# Reading the interface of a minibinder against an NTF2 family protein

The target is a nuclear transport factor 2 (NTF2) family protein from Actinomycetota, possibly one domain of a longer chain. The site consists mainly of helical surface and adjoining loops, with a mixture of hydrophobic side chains, charges and glycines. The binder is a helical minibinder of 70 residues.

Target sequence: MAKEHPNVMIAREGFEAFEKGDMGWMDEHLSDDVVWHVGGNSKWAGAYEGKAKVLDMFVRQTQAMGSSPDVDIHDILGNDEHVVTLGTARATGPDGSSAEWKYVQVFHIKDGKAVEVWGMAENDAAVDPFLDRLPG

Starting binder: RRRRRRDALDADDIEKLEELAEELVDADVDAVMAAADRFVEENGLPRGLVTMVRRVLYIAYLLARERRRR

The predicted pose of the binder on its target:
């Protein structure tokens, strides 16, 4: 029975749950005190402290865009301390503008939970103007 | 009037989902997921939005339960 690292398996299961709309993964695997860093220099950039604030941020982004970004995960890598997801995001705003960017998300793991997360685009200049045009 | 953009959630939809989450605060997750699917159908939203509506309602439910604890 070959197995990926447990943290990679948990992350993979979490991505699958997220695709079905089941937010139980985030509730179970984000620390209550998690800090989520949104990279770049847009009005959305910065640190979101605490699981409740992180979850609310996802709702506010959905409200601002009117839809969810389309995320295509290319790979999930990890060890005892970190999980890294590599992918491409595509989003469309309410004014019909759109953006597509390569993207890395790094999770710092302690005791099976993410305690810190960094989301980073390959090129902030490709995505920051799109984010700054969103209402809110 | 103007054709509403029915391939997207608007602020009114989000507010309704937050209200629904409060009504469901004592329900189990299966009921929450089923309520999201019904919301899509009852509000004339395309079925392609089901996953997004599930995410929003589920998050609102989790936040409502957290508020109920304090």
């Amino acid at each position: 029975m070959a197995k990926e690292h447990p943290n990679v398996m948990i992350a993979r299961e979490g991505f699958e749950a997220f695709e079905k709309g089941d937010m139980g993964w985030m509730d179970e695997h984000l620390s209550d005190d998690v800090v989520w860093h949104v990279g770049g220099n847009s009005k959305w950039a910065g640190a979101y402290e605490g699981k409740a604030k992180v979850l609310d941020m996802f709702v506010r982004q959905t409200q601002a865009m009117g839809s969810s970004p389309d995320v295509d995960i290319h790979d999930i890598l990890g060890n005892d301390e970190h999980v890294v997801t590599l992918g491409t995001a595509r989003a469309t705003g309410p004014d019909g503008s759109s953006a597509e960017w390569k993207y890395v998300q790094v999770f710092h793991i302690k005791d099976g939970k993410a305690v810190e997360v960094w989301g980073m685009a390959e090129n902030d200049a490709a995505v920051d103007p799109f984010l700054d045009r969103l209402p809110g | 009037r103007r054709r509403r953009r029915r391939d997207a959630l608007d602020a009114d939809d989000i507010e309704k989902l937050e209200e629904l989450a409060e009504e469901l605060v004592d329900a189990d997750v299966d009921a929450v997921m089923a309520a999201a699917d019904r919301f899509v159908e009852e509000n004339g939203l395309p079925r392609g939005l089901v996953t997004m509506v599930r995410r929003v309602l589920y998050i609102a439910y989790l936040l409502a339960r957290e508020r109920r604890r304090r």

Structures and outcomes here are computed, not measured, with each effect judged by how the predicted interfaces score against each other. Every step modifies the running best, which is initially the starting binder. All substitutions are in the binder.

## 1. E18D + R55L

E18D + R55L scores far below the running best and is dropped. The binder's E18, in helix 1, forms a salt bridge with target R60. Its R55, in helix 3, hydrogen bonds to the backbone of target F18 and lies against F18, G21 and M23. Aspartate has less reach and leucine cannot make that side-chain hydrogen bond. The variant has no reliable docked position, and either change could be responsible.

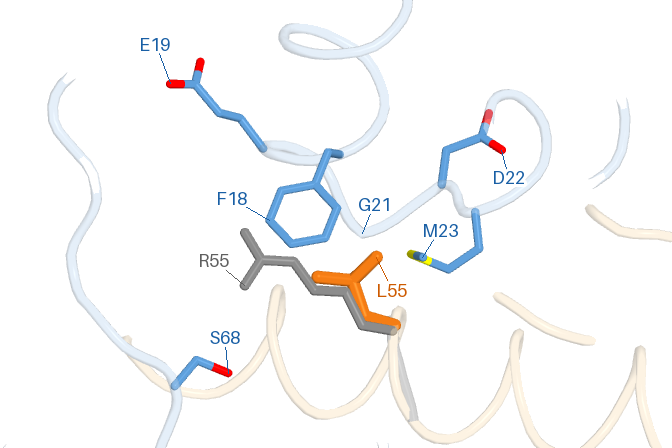
R55L laid onto the earlier design's pose near target F18, G21 and M23, with the old side chain gray, the new one orange and target residues blue. Each close-up shows one of several predicted models, with close polar atoms joined by dashes; a bond that most other predictions lack is treated as absent in the text.

## 2. T51W

On its own, T51W scores far below the running best. Threonine at this helix 3 position rests against target K20, whereas the tryptophan variant cannot be placed with confidence. A bulky indole may simply not fit beside that part of the target. T51 stays.

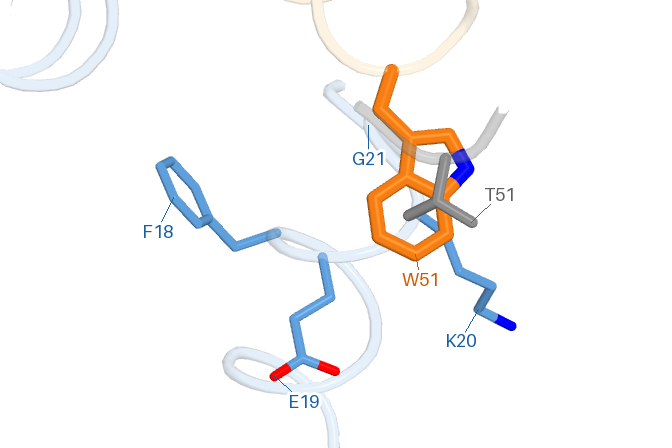
T51W beside target F18, E19, K20 and G21.

## 3. E18T

With E18T, the design scores below the running best, so glutamate is retained. The salt bridge to target R60 disappears, and T18 finds no consistent partner. Threonine is short and neutral, which suggests that the charge and reach of glutamate are useful here.

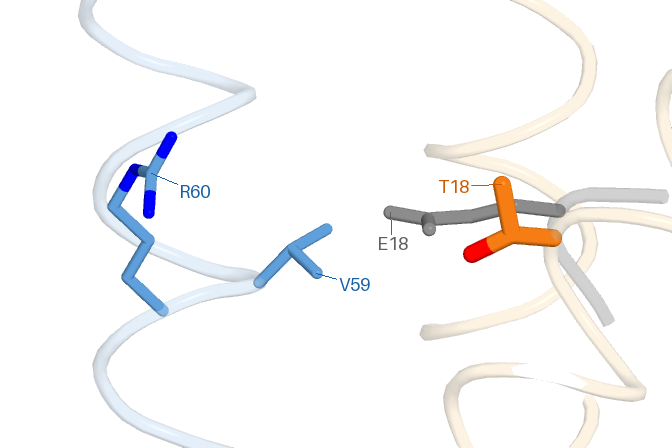
E18T near target V59 and R60.

## 4. L9V + I59F

The pair L9V + I59F scores far below the running best and is discarded. Binder L9 sits in a loop, making a backbone-to-backbone hydrogen bond with target G66. Binder I59, in helix 3, nestles against target M23, L55 and V59. Phenylalanine might crowd that hydrophobic patch, but the predicted pose is uncertain and the valine's effect cannot be separated out.

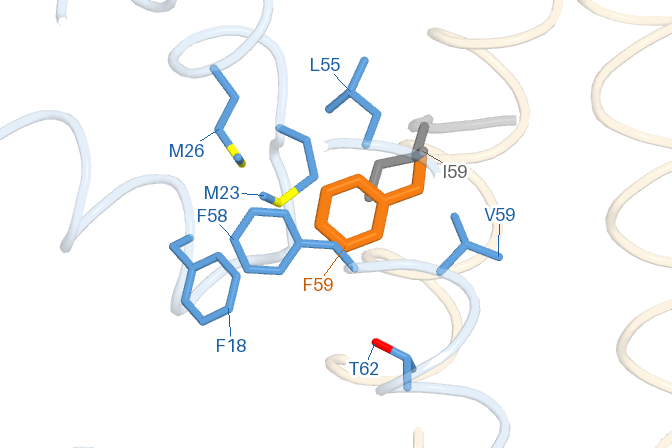
I59F among target residues including M23, L55, F58 and V59.

## 5. A8V + L9Y

A8V + L9Y scores below the running best and is not kept. Both positions are in the binder loop facing target G66. A8 rests on that glycine, while V8 only grazes it. Y9 does lie against G66, but the backbone hydrogen bond made by L9 is gone. The larger side chains may shift the loop enough to spoil this main-chain pairing.

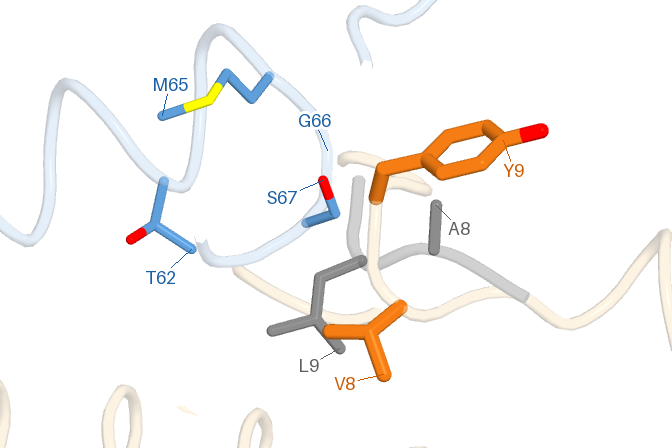
L9Y and A8V near target T62, M65, G66 and S67.

## 6. L62R

The single substitution L62R scores far below the running best. Binder L62, in helix 3, leans on target D27. An arginine beside an aspartate might be expected to form a salt bridge, yet no dependable pose emerges. Perhaps the long, charged side chain sits poorly between nearby target M23, K51 and L55. Leucine remains in place.

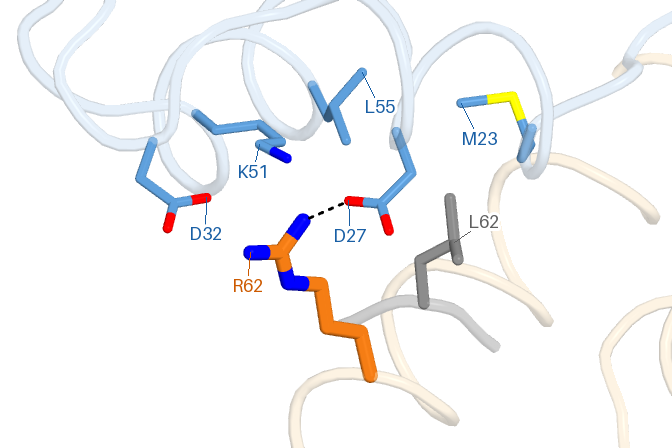
L62R with target M23, D27, K51 and L55.

## 7. I14V + Y58S

Together, I14V + Y58S score below the running best and are set aside. Binder I14, in helix 1, touches target Q63. Binder Y58, in helix 3, covers target D22, M23 and G24, hydrogen bonding to D22 and the G24 backbone. Both substitutions remove packing surface, serine especially so, although the variant's placement is too uncertain to show which loss matters.

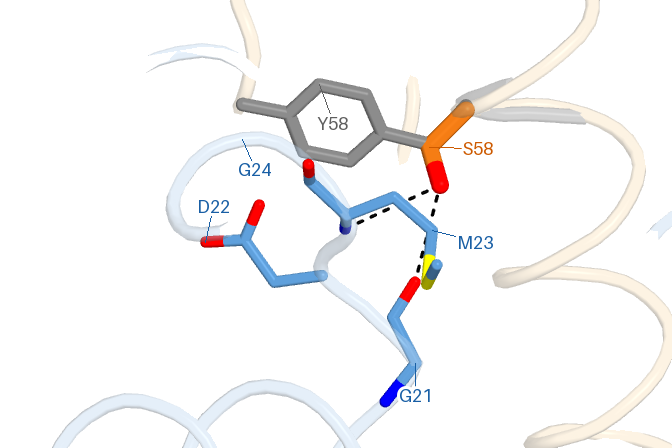
Y58S beside target G21, D22, M23 and G24.

## 8. A11G + M52F

A11G + M52F scores below the running best, which is unchanged. Binder A11, in helix 1, just brushes target Q63, while M52, in helix 3, lies across target T62, G66, S67 and S68. The variant lacks a trustworthy pose. Glycine could loosen the helix, or a rigid aromatic ring could fit the target loop less well than methionine.

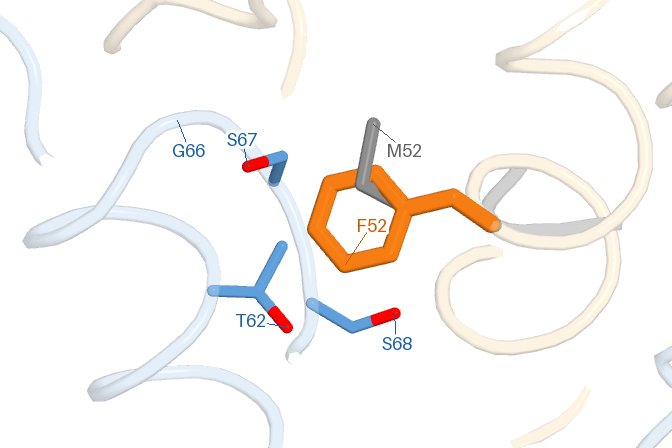
M52F near target T62, G66, S67 and S68.

## 9. Y58T

Alone, Y58T scores below the running best and is rejected. Threonine hydrogen bonds to the backbones of target G21 and M23 and still touches M23, while binder R55 gains a backbone hydrogen bond with G21. However, tyrosine's contacts with target D22 and G24 are lost. The likely lesson is that new hydrogen bonds do not make up for the ring's broad coverage.

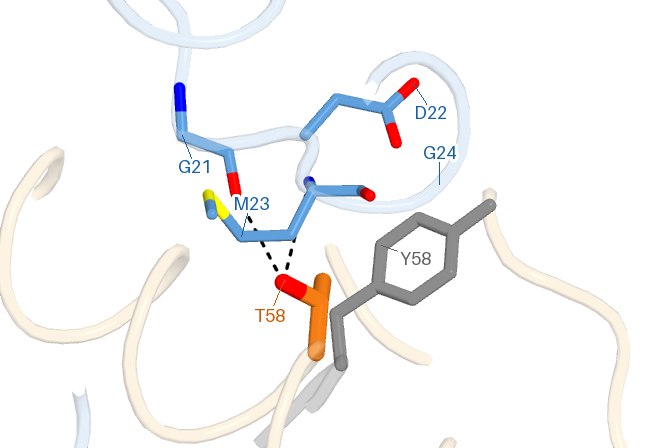
Y58T alongside target G21, D22, M23 and G24.

## 10. I59P + A60L

The combination I59P + A60L scores below the running best and goes no further. Binder I59 occupies the hydrophobic patch of target M23, L55 and V59, whereas its neighbor A60 has no lasting target contact. The variant does not dock convincingly. Proline is a plausible cause because it interrupts helical hydrogen bonding, but the leucine's contribution is unknown.

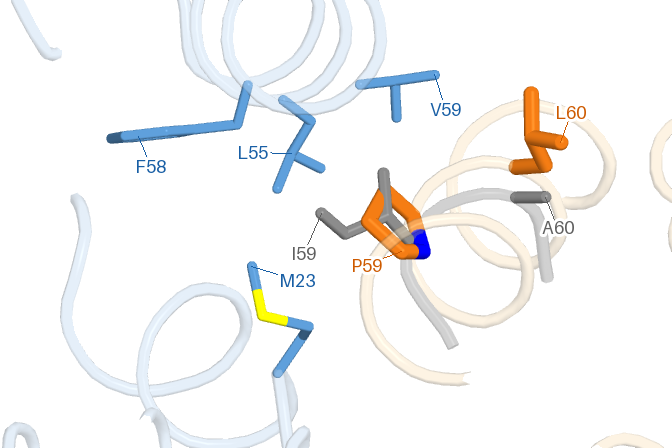
I59P and A60L near target M23, L55, F58 and V59.

## 11. A11R + R54E

A11R + R54E scores far below the running best and is abandoned. Binder R54, in helix 3, hydrogen bonds to the backbone of target K20 and touches G21. Glutamate cannot donate such a bond, and it brings negative charge toward target D22. Arginine also adds bulk where binder A11 skims target Q63. Without a reliable pose, both remain possible explanations.

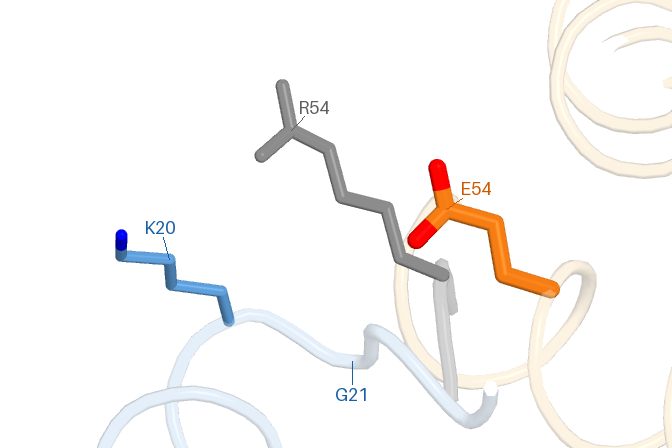
R54E next to target K20 and G21.

## 12. L9R + Y58L

With L9R + Y58L, the design scores far below the running best, and neither is kept. Leucine lacks the ring and hydroxyl that binder Y58 presents to target D22, M23 and G24. Arginine could disturb the binder loop's pairing with target G66. The complex is not confidently predicted, though the result agrees with the other replacements of Y58.

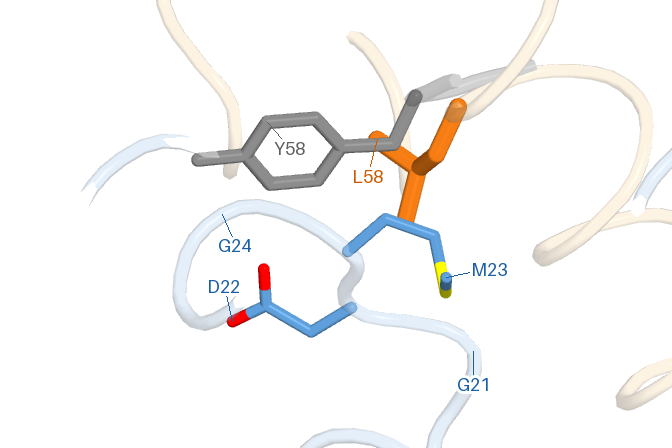
Y58L near target G21, D22, M23 and G24.

## 13. L9I

L9I scores above the running best and takes its place. Isoleucine keeps the backbone hydrogen bond to target G66 and adds packing against the same residue. Since glycine has no side chain, a partner can approach its backbone closely. Isoleucine's shape seems to allow both interactions at once, whereas the tyrosine variant in step 5 has only the packing.

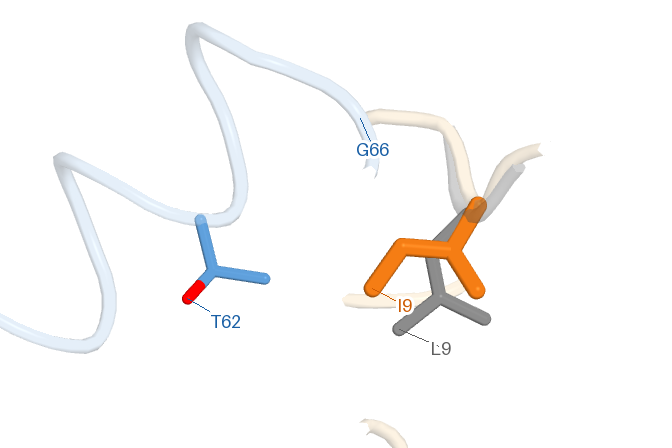
L9I beside target T62 and G66.

## 14. R55L + L62W

R55L + L62W scores far below the running best, so the L9I design stands. Leucine again removes binder R55's hydrogen bond to the target F18 backbone, and tryptophan puts a large ring where binder L62 meets target D27. No credible pose results. Both designs containing R55L fare badly, but each carries a second substitution.

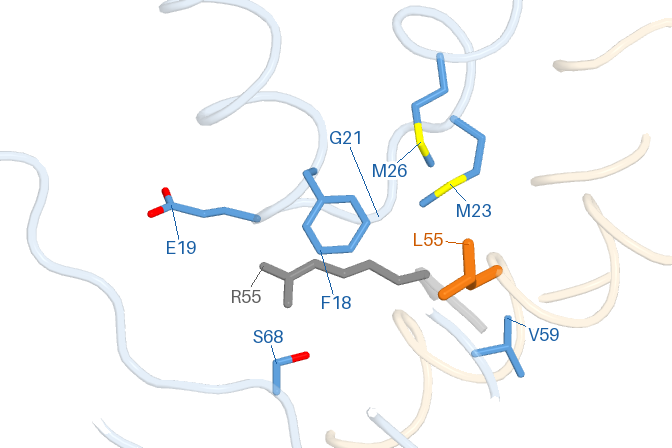
R55L with target residues including F18, G21, M23 and S68.

## 15. A8K + E66M

A8K + E66M scores far above the running best, and both substitutions are carried forward. Where binder A8 only touches target G66, K8 also reaches P94 and hydrogen bonds to S67, T92 and the backbones of M65 and T92. In helix 3, binder E66 has no stable contact, but M66 settles against target K51 and A52.

Lysine offers reach and a hydrogen bond donor, while methionine offers a flexible, nonpolar surface. They extend the interface at opposite ends, and either or both may account for the gain.

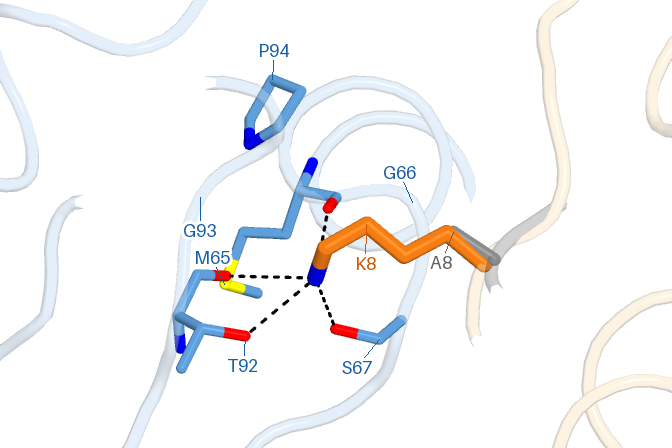
A8K among target M65, G66, S67, T92 and P94.

## 16. E18D + R55A

The pair E18D + R55A scores far below the running best and is not adopted. Binder R55 now hydrogen bonds to target S68 as well as the F18 backbone, and still lies against F18, G21 and M23. Alanine removes nearly all of that side chain, while aspartate shortens the binder's reach toward target R60. As in step 1, the pose is unreliable and the two effects are entangled.

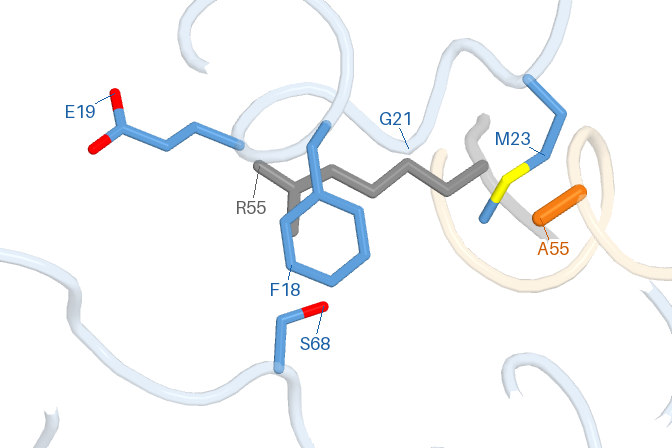
R55A near target F18, G21, M23 and S68.

## 17. E18Q + R54F

E18Q + R54F scores far below the running best, which again stays as it is. Glutamine has glutamate's length but lacks the charge for a salt bridge with target R60. Phenylalanine cannot reproduce binder R54's hydrogen bond to the target K20 backbone. Losing these polar anchors is a reasonable explanation, though the variant has no well-defined pose to confirm it.

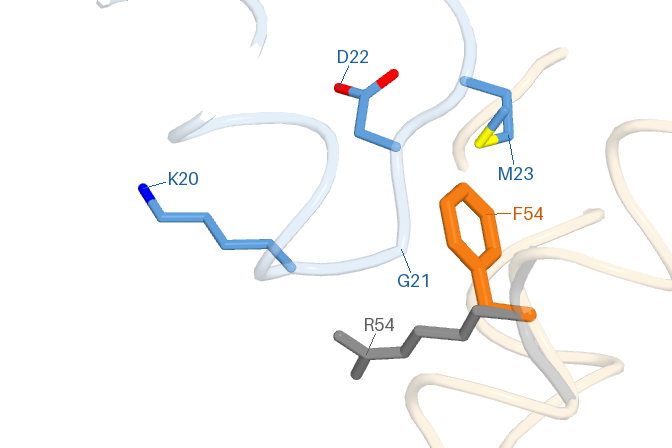
R54F laid onto the earlier design's pose, near target K20, G21, D22 and M23.

## 18. M52S + L62I

M52S + L62I scores above the running best and replaces it. At this point binder M52 touches target T62 and S67. S52 instead sits against S67 and S68 and hydrogen bonds to the S68 backbone, which suggests that a small polar residue suits this loop. Binder I62 keeps leucine's contacts with target D27 and L55.

Elsewhere, binder I14 picks up target V59, and binder L49 picks up target S67. Binder K8 trades its hydrogen bonds to target S67, T92 and the M65 backbone for one to the P94 backbone. With contacts shifting this widely, the gain cannot be assigned to one substitution.

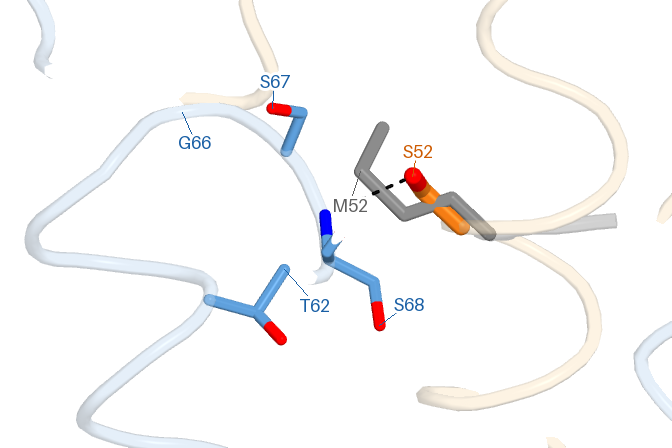
M52S beside target T62, G66, S67 and S68.

## What the target wants from a binder

The best design overall carries A8K + L9I + M52S + L62I + E66M. It scores far above the starting binder, and its interface is confidently predicted.

Final binder: RRRRRRDKIDADDIEKLEELAEELVDADVDAVMAAADRFVEENGLPRGLVTSVRRVLYIAYILARMRRRR

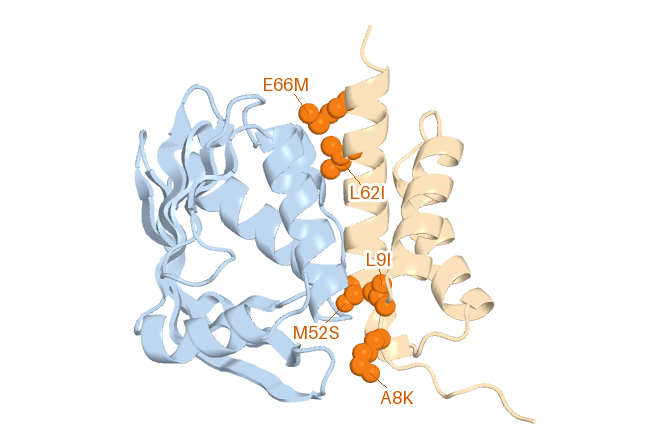
The final complex, with the target pale blue, the binder pale orange and side chains that differ from the start shown as orange spheres.

The predictions favor an interface centered on helix 3, with aliphatic I59 and I62 on the target surface around M23 and L55, and aromatic Y58 covering target D22 through G24. They also favor keeping the charged anchors. Binder E18 pairs with target R60, and R54 bonds to the target K20 backbone. In the final model, binder R55 hydrogen bonds to target S68 and the F18 and P69 backbones, and forms a salt bridge with D70. Support for the two arginines comes only from paired substitutions.

At the edges, the predictions favor isoleucine at binder position 9, with its backbone bonded to target G66. The other gains come in pairs: a long donor at 8 with a flexible hydrophobe at 66, and a small hydroxyl at 52 with isoleucine at 62.

The clearest things to avoid for predicted binding are tryptophan at 51, arginine at 62, and threonine in place of E18 or Y58, each of which is tested alone. Paired substitutions also caution against phenylalanine or proline at 59 and phenylalanine at 52.